# Mutating a nanobody against a bacterial TIR domain-containing protein

The target is a TIR domain-containing protein from Gammaproteobacteria.

Target sequence: MYEKNESRVFISHSSKDKELIVNPMNSYFQANDIATWLDSYEIDYGDNIYLKVNEGIENSDVGLFVLTDNFFDSESGWPLSEFSTFFMEMMKSNKKVLMINAGVSPDKMHAMMKSYKYLTWNNSSALPEIANAVKRVLSA

Starting nanobody, numbered sequentially along the chain: QVQLQESGGGLVQAGGSLRLSCAASGSSVSSYAVTWYRQAPGKQREWVATMTTDGKTAYASSVEGRFTLSRDNAKNTVYLQMNSLKPEDTAVYYCNLADRRNPYWGQGTQVTVSS

All structures and effects on binding described here are computed predictions, not laboratory measurements.

## Round 1

Q: What happens when the starting nanobody, our baseline, receives A33G+T53Y in its binding loops CDR1 and CDR2?

A: It ranks far lower. In the baseline, Ala33 and Thr53 both rest against the target's Glu19, and Thr53 hydrogen-bonds to it through backbone and side chain. The variant cannot be placed reliably, so its contacts are unknown. Losing alanine's methyl group or replacing compact threonine with a large ring could each loosen this grip.

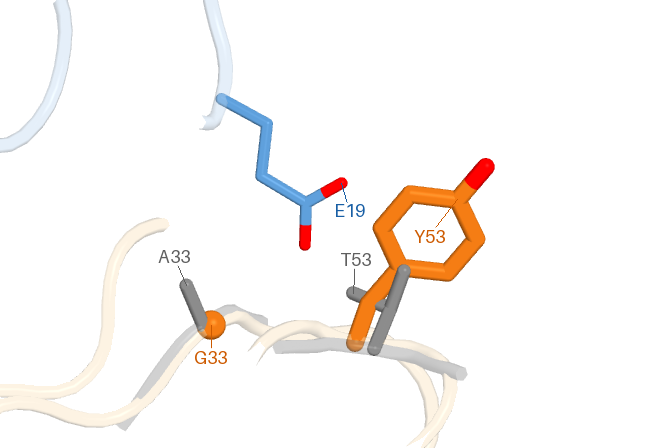
A33G+T53Y laid onto the baseline pose near target Glu19, with old side chains gray, new ones orange and target residues blue. Dashes in these pictures mark polar contacts in a single prediction; the discussion ignores those that don't recur across predictions.

## Round 2

Q: How does A33P+P103R fare, adding a proline to CDR1 and removing one from CDR3?

A: The calculation strongly disfavors it. The binder's Ala33 touches target Glu19 and its Pro103 lies against the target's helical Ser27 and Gln30, but the variant has no trustworthy binding geometry. Proline restricts the backbone, so either mutation might reshape its loop. Neither is kept.

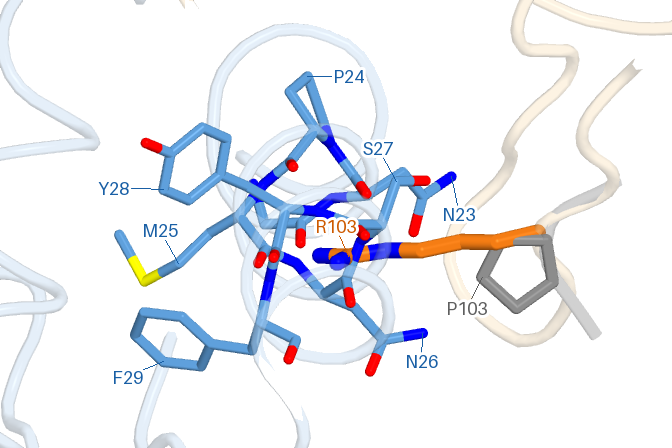
P103R overlaid on the baseline pose, beside target residues Val22 through Phe29.

## Round 3

Q: What if A33G+A98G trims an alanine in each of CDR1 and CDR3?

A: The design ranks lower and is dropped. These alanines sit against the target's Glu19 and Asn23, respectively, and with glycines in their place the docking becomes uncertain. Glycine offers less surface and more flexibility, either of which could be costly.

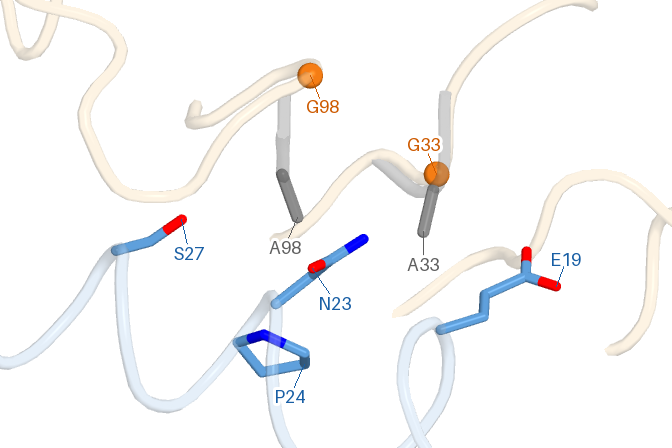
A33G+A98G placed on the baseline pose, with target Glu19, Asn23, Pro24 and Ser27.

## Round 4

Q: What does R100K+R101L do in CDR3?

A: It is predicted to be harmful. Both binder arginines form salt bridges with target Asp39. Arg100 also pairs with the target's Glu42, hydrogen-bonds to Asn26 and the Leu38 backbone, and leans on Leu38 and the like-charged Lys18. The new contacts cannot be read with confidence. Lysine keeps the charge with fewer hydrogen-bonding options and leucine loses it, so poorer pairing with the acidic residues is a possible cause.

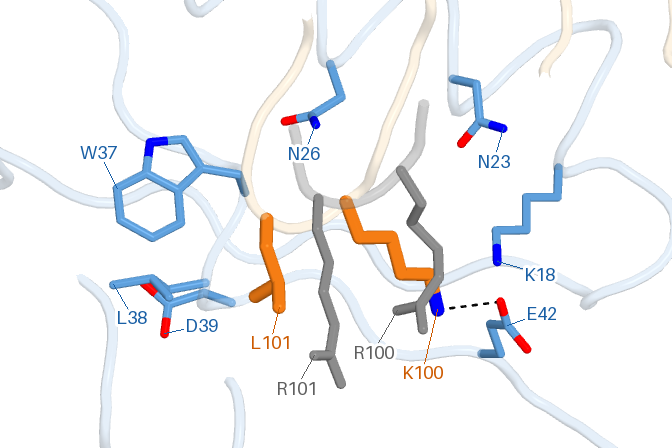
R100K+R101L among target residues including Lys18, Leu38, Asp39 and Glu42.

## Round 5

Q: How does the calculation treat D99N, a swap of acid for amide in CDR3?

A: The modelled interface deteriorates sharply, leaving no dependable placement. The binder's Asp99 hydrogen-bonds to target Asn26 through its backbone, which asparagine could also do, so the contacts do not explain the result. The acidic side chain may help to hold the loop in shape.

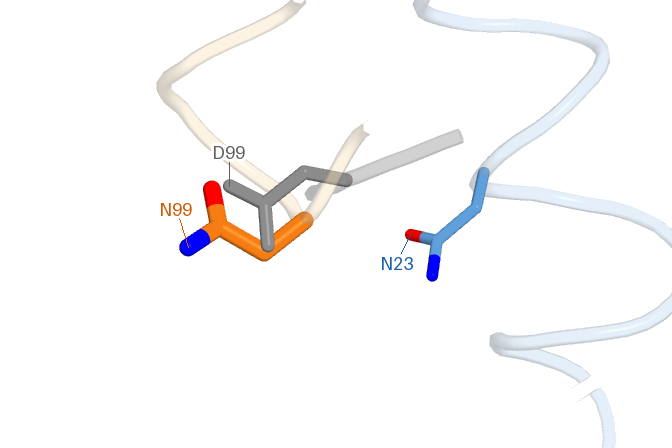
D99N next to target Asn23.

## Round 6

Q: Where does T52H+P103N, spanning CDR2 and CDR3, rank?

A: Far lower than the baseline. There, Thr52 touches target Glu19 and Pro103 meets target Ser27 and Gln30, while the positions of their replacements are uncertain. Histidine's rigid ring may fit poorly, or CDR3 may slacken without proline. This pair cannot separate the two effects.

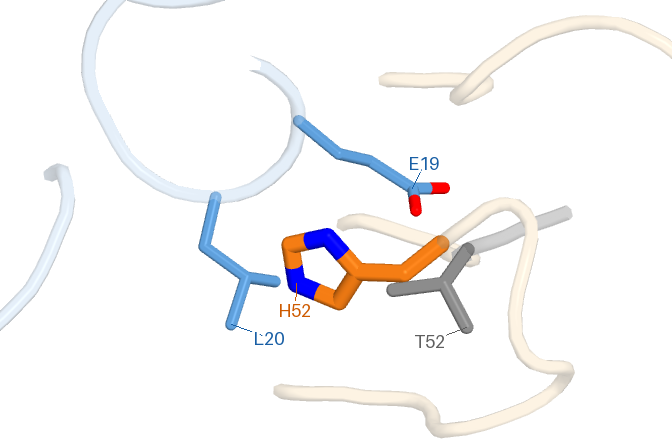
T52H superimposed on the baseline pose near target Glu19 and Leu20.

## Round 7

Q: What follows from A33L+R100K, in CDR1 and CDR3?

A: The pair is predicted to be very harmful. No convincing arrangement replaces the one in which Ala33 meets target Glu19 and Arg100 bridges to target Asp39 and Glu42. Leucine may be too large for alanine's space, although R100K, never tested alone, could also contribute.

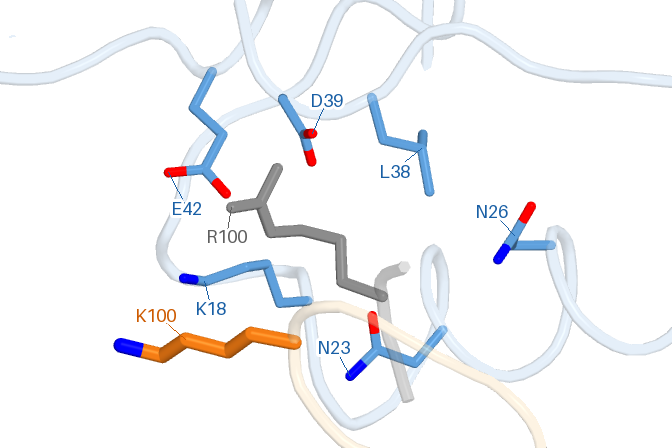
R100K on the baseline pose, with target residues including Lys18, Asp39 and Glu42.

## Round 8

Q: How are the rings that T53Y+N96H brings to CDR2 and CDR3 received?

A: They are heavily disfavored by the calculation. The binder's Thr53 and Asn96 hydrogen-bond to the target's Glu19 and Ser27, respectively, and the variant's contacts are unresolved. Both rings can form hydrogen bonds, but these depend on distance and angle, and the larger side chains may put their polar atoms out of position.

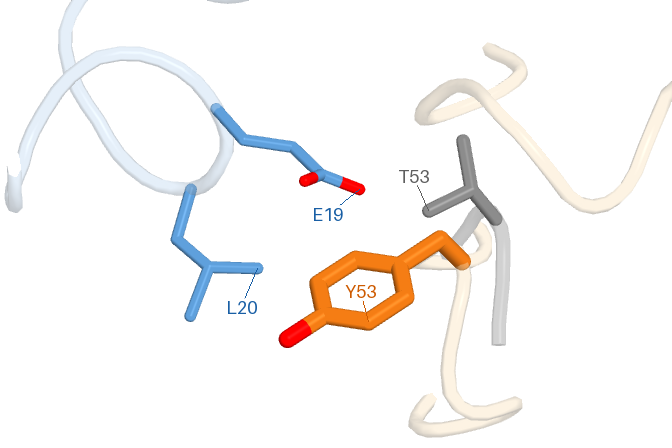
T53Y beside target Glu19 and Leu20.

## Round 9

Q: What is the effect of T52S+R100L, in CDR2 and CDR3?

A: The modelled interface deteriorates greatly, and the starting sequence remains the baseline. Serine lacks a methyl group that may help Thr52 nestle against target Glu19. Leucine cannot reproduce Arg100's salt bridges to target Asp39 and Glu42. With no reliable view of the new complex, either loss is a candidate.

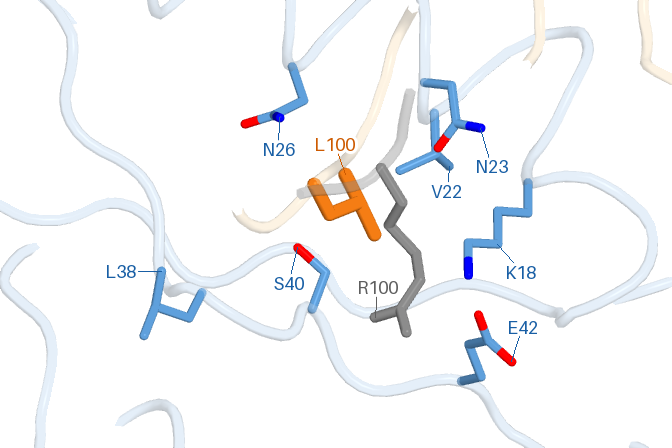
R100L with nearby target residues including Lys18, Leu38 and Glu42.

## Round 10

Q: And what about T52L+R100Y at the same positions?

A: This pair ranks higher and becomes the baseline. Leu52 keeps threonine's contact with target Glu19 and also reaches target Leu20, a natural partner for a hydrophobic side chain.

Tyr100 gives up arginine's salt bridges and its hydrogen bond to the target's Leu38 backbone. It still lies against target Lys18 and Leu38, retains the backbone hydrogen bond to Asn26, and now touches and hydrogen-bonds to His13. It also removes a positive charge from beside Lys18. Added packing and reduced repulsion are both plausible reasons, and neither mutation can be credited alone.

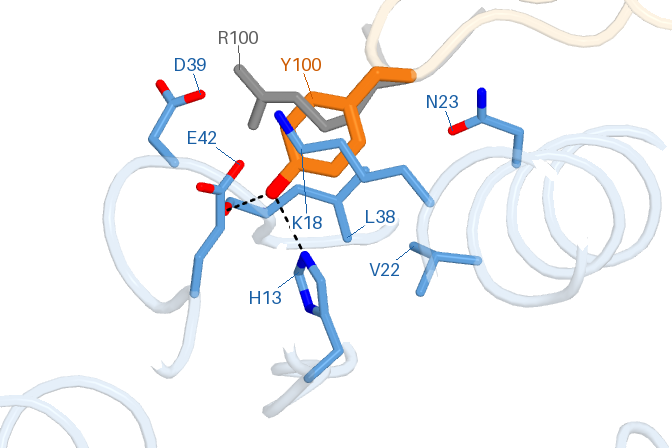
R100Y among target residues including His13, Lys18, Leu38, Asp39 and Glu42.

## Round 11

Q: How does the new baseline respond to A33Y+P103S, in CDR1 and CDR3?

A: The variant ranks far lower and is set aside. Its placement is too uncertain to show what becomes of Ala33's contact with target Glu19, or Pro103's with target Ser27 and Gln30. Tyrosine could crowd the first site, while serine could loosen the backbone at the second.

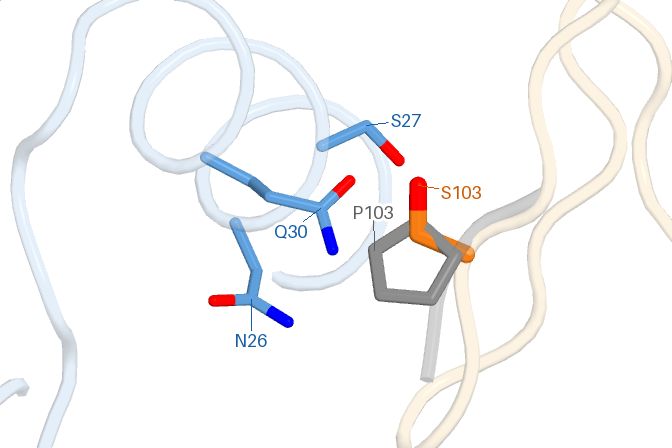
P103S laid over the baseline pose, facing target Asn26, Ser27 and Gln30.

## Round 12

Q: What does the CDR3 mutation P103E do by itself?

A: It is strongly disfavored. Proline's contact with target Ser27 and Gln30 gives way to an ill-defined complex. This time the effect belongs to position 103 alone. Together with the paired arginine, asparagine and serine variants, it suggests that a compact, rigid ring suits this stretch of target helix better than a flexible polar side chain.

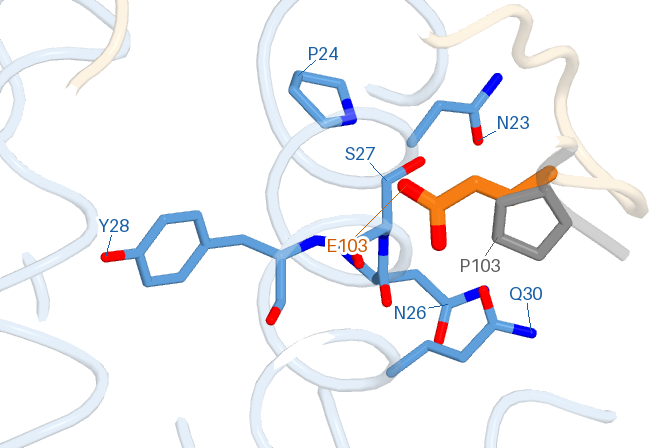
P103E overlaid on the baseline pose near target residues including Ser27 and Gln30.

## Round 13

Q: What if N96P+Y100R puts another proline into CDR3 and restores the original arginine?

A: The modelled interface deteriorates severely, and no clear docking emerges. Proline has no polar side chain to replace Asn96's hydrogen bond to target Ser27. The reversion removes the tyrosine that bonds to target His13 and could bring positive charge back beside Lys18. Arginine was accommodated in the starting design, which casts suspicion on the proline without isolating it.

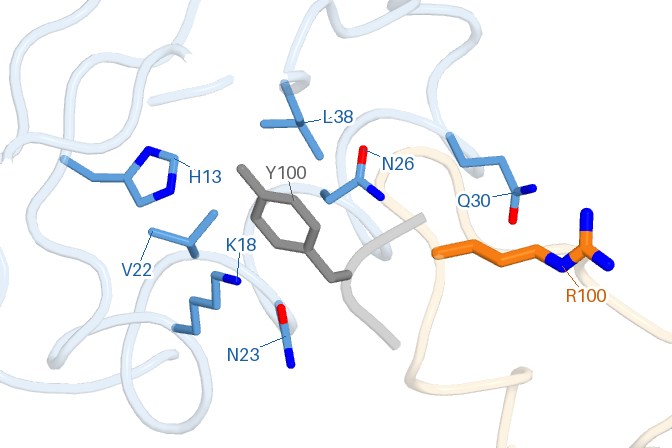
Y100R placed on the baseline pose, with target residues including His13, Lys18 and Leu38.

## Round 14

Q: How does D99Y, an aromatic replacement in CDR3, compare with the baseline?

A: It is predicted to be highly harmful. The binder's Asp99 now only grazes target Asn23, Asn26 and Ser27, yet with tyrosine there the nanobody finds no settled position. Such light contacts hardly account for the drop. As with D99N, the acid may matter for loop shape or overall charge.

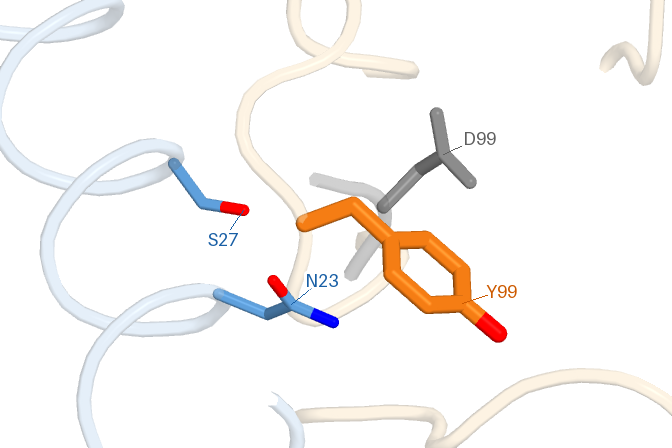
D99Y superimposed on the baseline pose beside target Asn23 and Ser27.

## Round 15

Q: What comes of A33S+L97G, in CDR1 and CDR3?

A: The design ranks much lower. In the baseline, Ala33 contacts target Glu19 and Leu97 just brushes target Ser27, while the variant yields no credible contacts. Serine's hydroxyl may be unwelcome, or Leu97 may support the nanobody's own loop in a way glycine cannot.

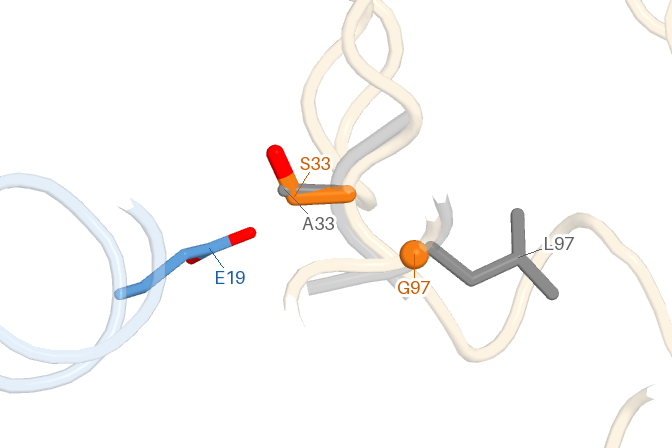
A33S+L97G on the baseline pose, with target Glu19.

## Round 16

Q: Where does N96Y, near the start of CDR3, leave the design?

A: It ranks far below the baseline, which stays unchanged. Asn96 hydrogen-bonds to target Ser27, whereas the tyrosine variant cannot be docked with confidence. A short amide probably fits against this helix where a large ring does not. The paired histidine and proline variants are also consistent with a preference for asparagine.

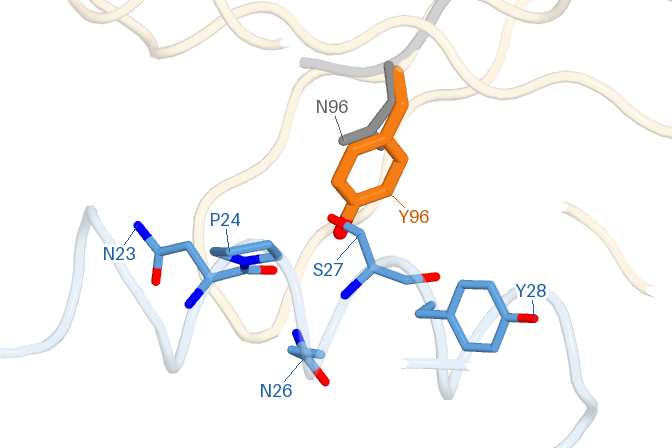
N96Y laid onto the baseline pose near target residues including Pro24, Ser27 and Tyr28.

## Round 17

Q: What happens when Y100E exchanges a CDR3 ring for an acid?

A: The modelled interface improves, and the mutation is kept. Glu100 loses tyrosine's contacts with target His13 and Leu38, but stays against Lys18 and forms a salt bridge with it. Its backbone now hydrogen-bonds to target Asn23 as well as Asn26.

Charge pairing is a likely reason: beside the target's lysine, arginine or lysine is repelled, tyrosine is neutral and glutamate is attracted. Simply removing the positive charge is no guarantee, as T52S+R100L shows.

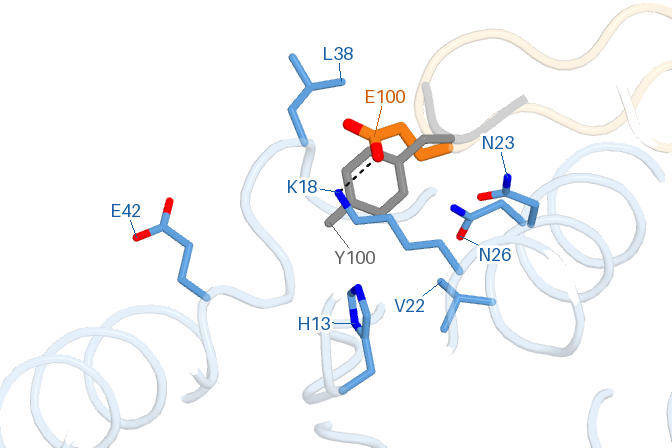
Y100E among target residues including His13, Lys18, Asn23 and Asn26.

## What the predictions favor

The best design carries T52L+R100E relative to the start. It ranks far higher than the starting nanobody, and its interface is predicted with moderate confidence.

Final sequence: QVQLQESGGGLVQAGGSLRLSCAASGSSVSSYAVTWYRQAPGKQREWVATMLTDGKTAYASSVEGRFTLSRDNAKNTVYLQMNSLKPEDTAVYYCNLADERNPYWGQGTQVTVSS

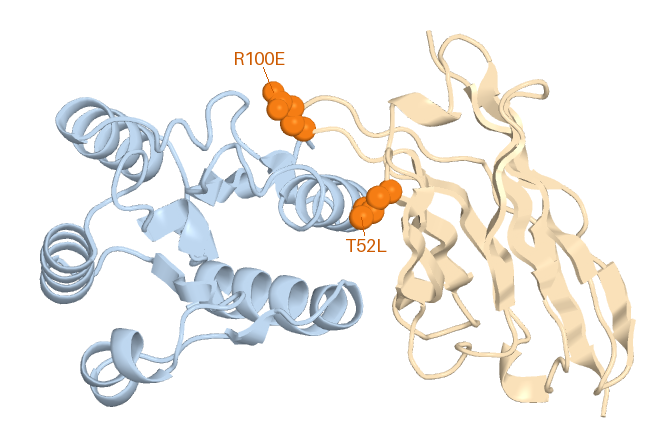
The whole final complex, with the target pale blue, the binder pale orange and the side chains changed by T52L+R100E as orange spheres.

Around the target's Lys18–Leu20 loop, the predictions favor an acid at binder position 100 to pair with Lys18, and small Ala33 and hydrogen-bonding Thr53 against Glu19. Hydrophobic Leu52 extends the binder's reach to Leu20. The evidence for positions 33, 52 and 53 comes only from paired mutations.

Along the adjoining target helix, they favor keeping the binder's short polar Asn96 at Ser27, small Ala98 at Asn23 and rigid Pro103 at Ser27 and Gln30. Binder Asp99 is preferred despite its slight contact, and Arg101 supplies a salt bridge to target Asp39 along with contacts to Leu38.

The binder's framework also carries the modelled interface, though no mutation tests it. Its aromatic Tyr37 meets target Tyr28 and Leu127, Trp47 covers target Asn123 through Ser125, and Trp105 engages target Ser27, Gln30 and Ala31. Gln44 and the Arg45 backbone hydrogen-bond to target Asn132 and Tyr28, respectively.

Single mutations argue most directly against replacing the binder's Asn96, Asp99 or Pro103. More tentatively, the predictions discourage bulk at positions 33 and 53, new glycines in the loops, and a positive charge facing the target's Lys18.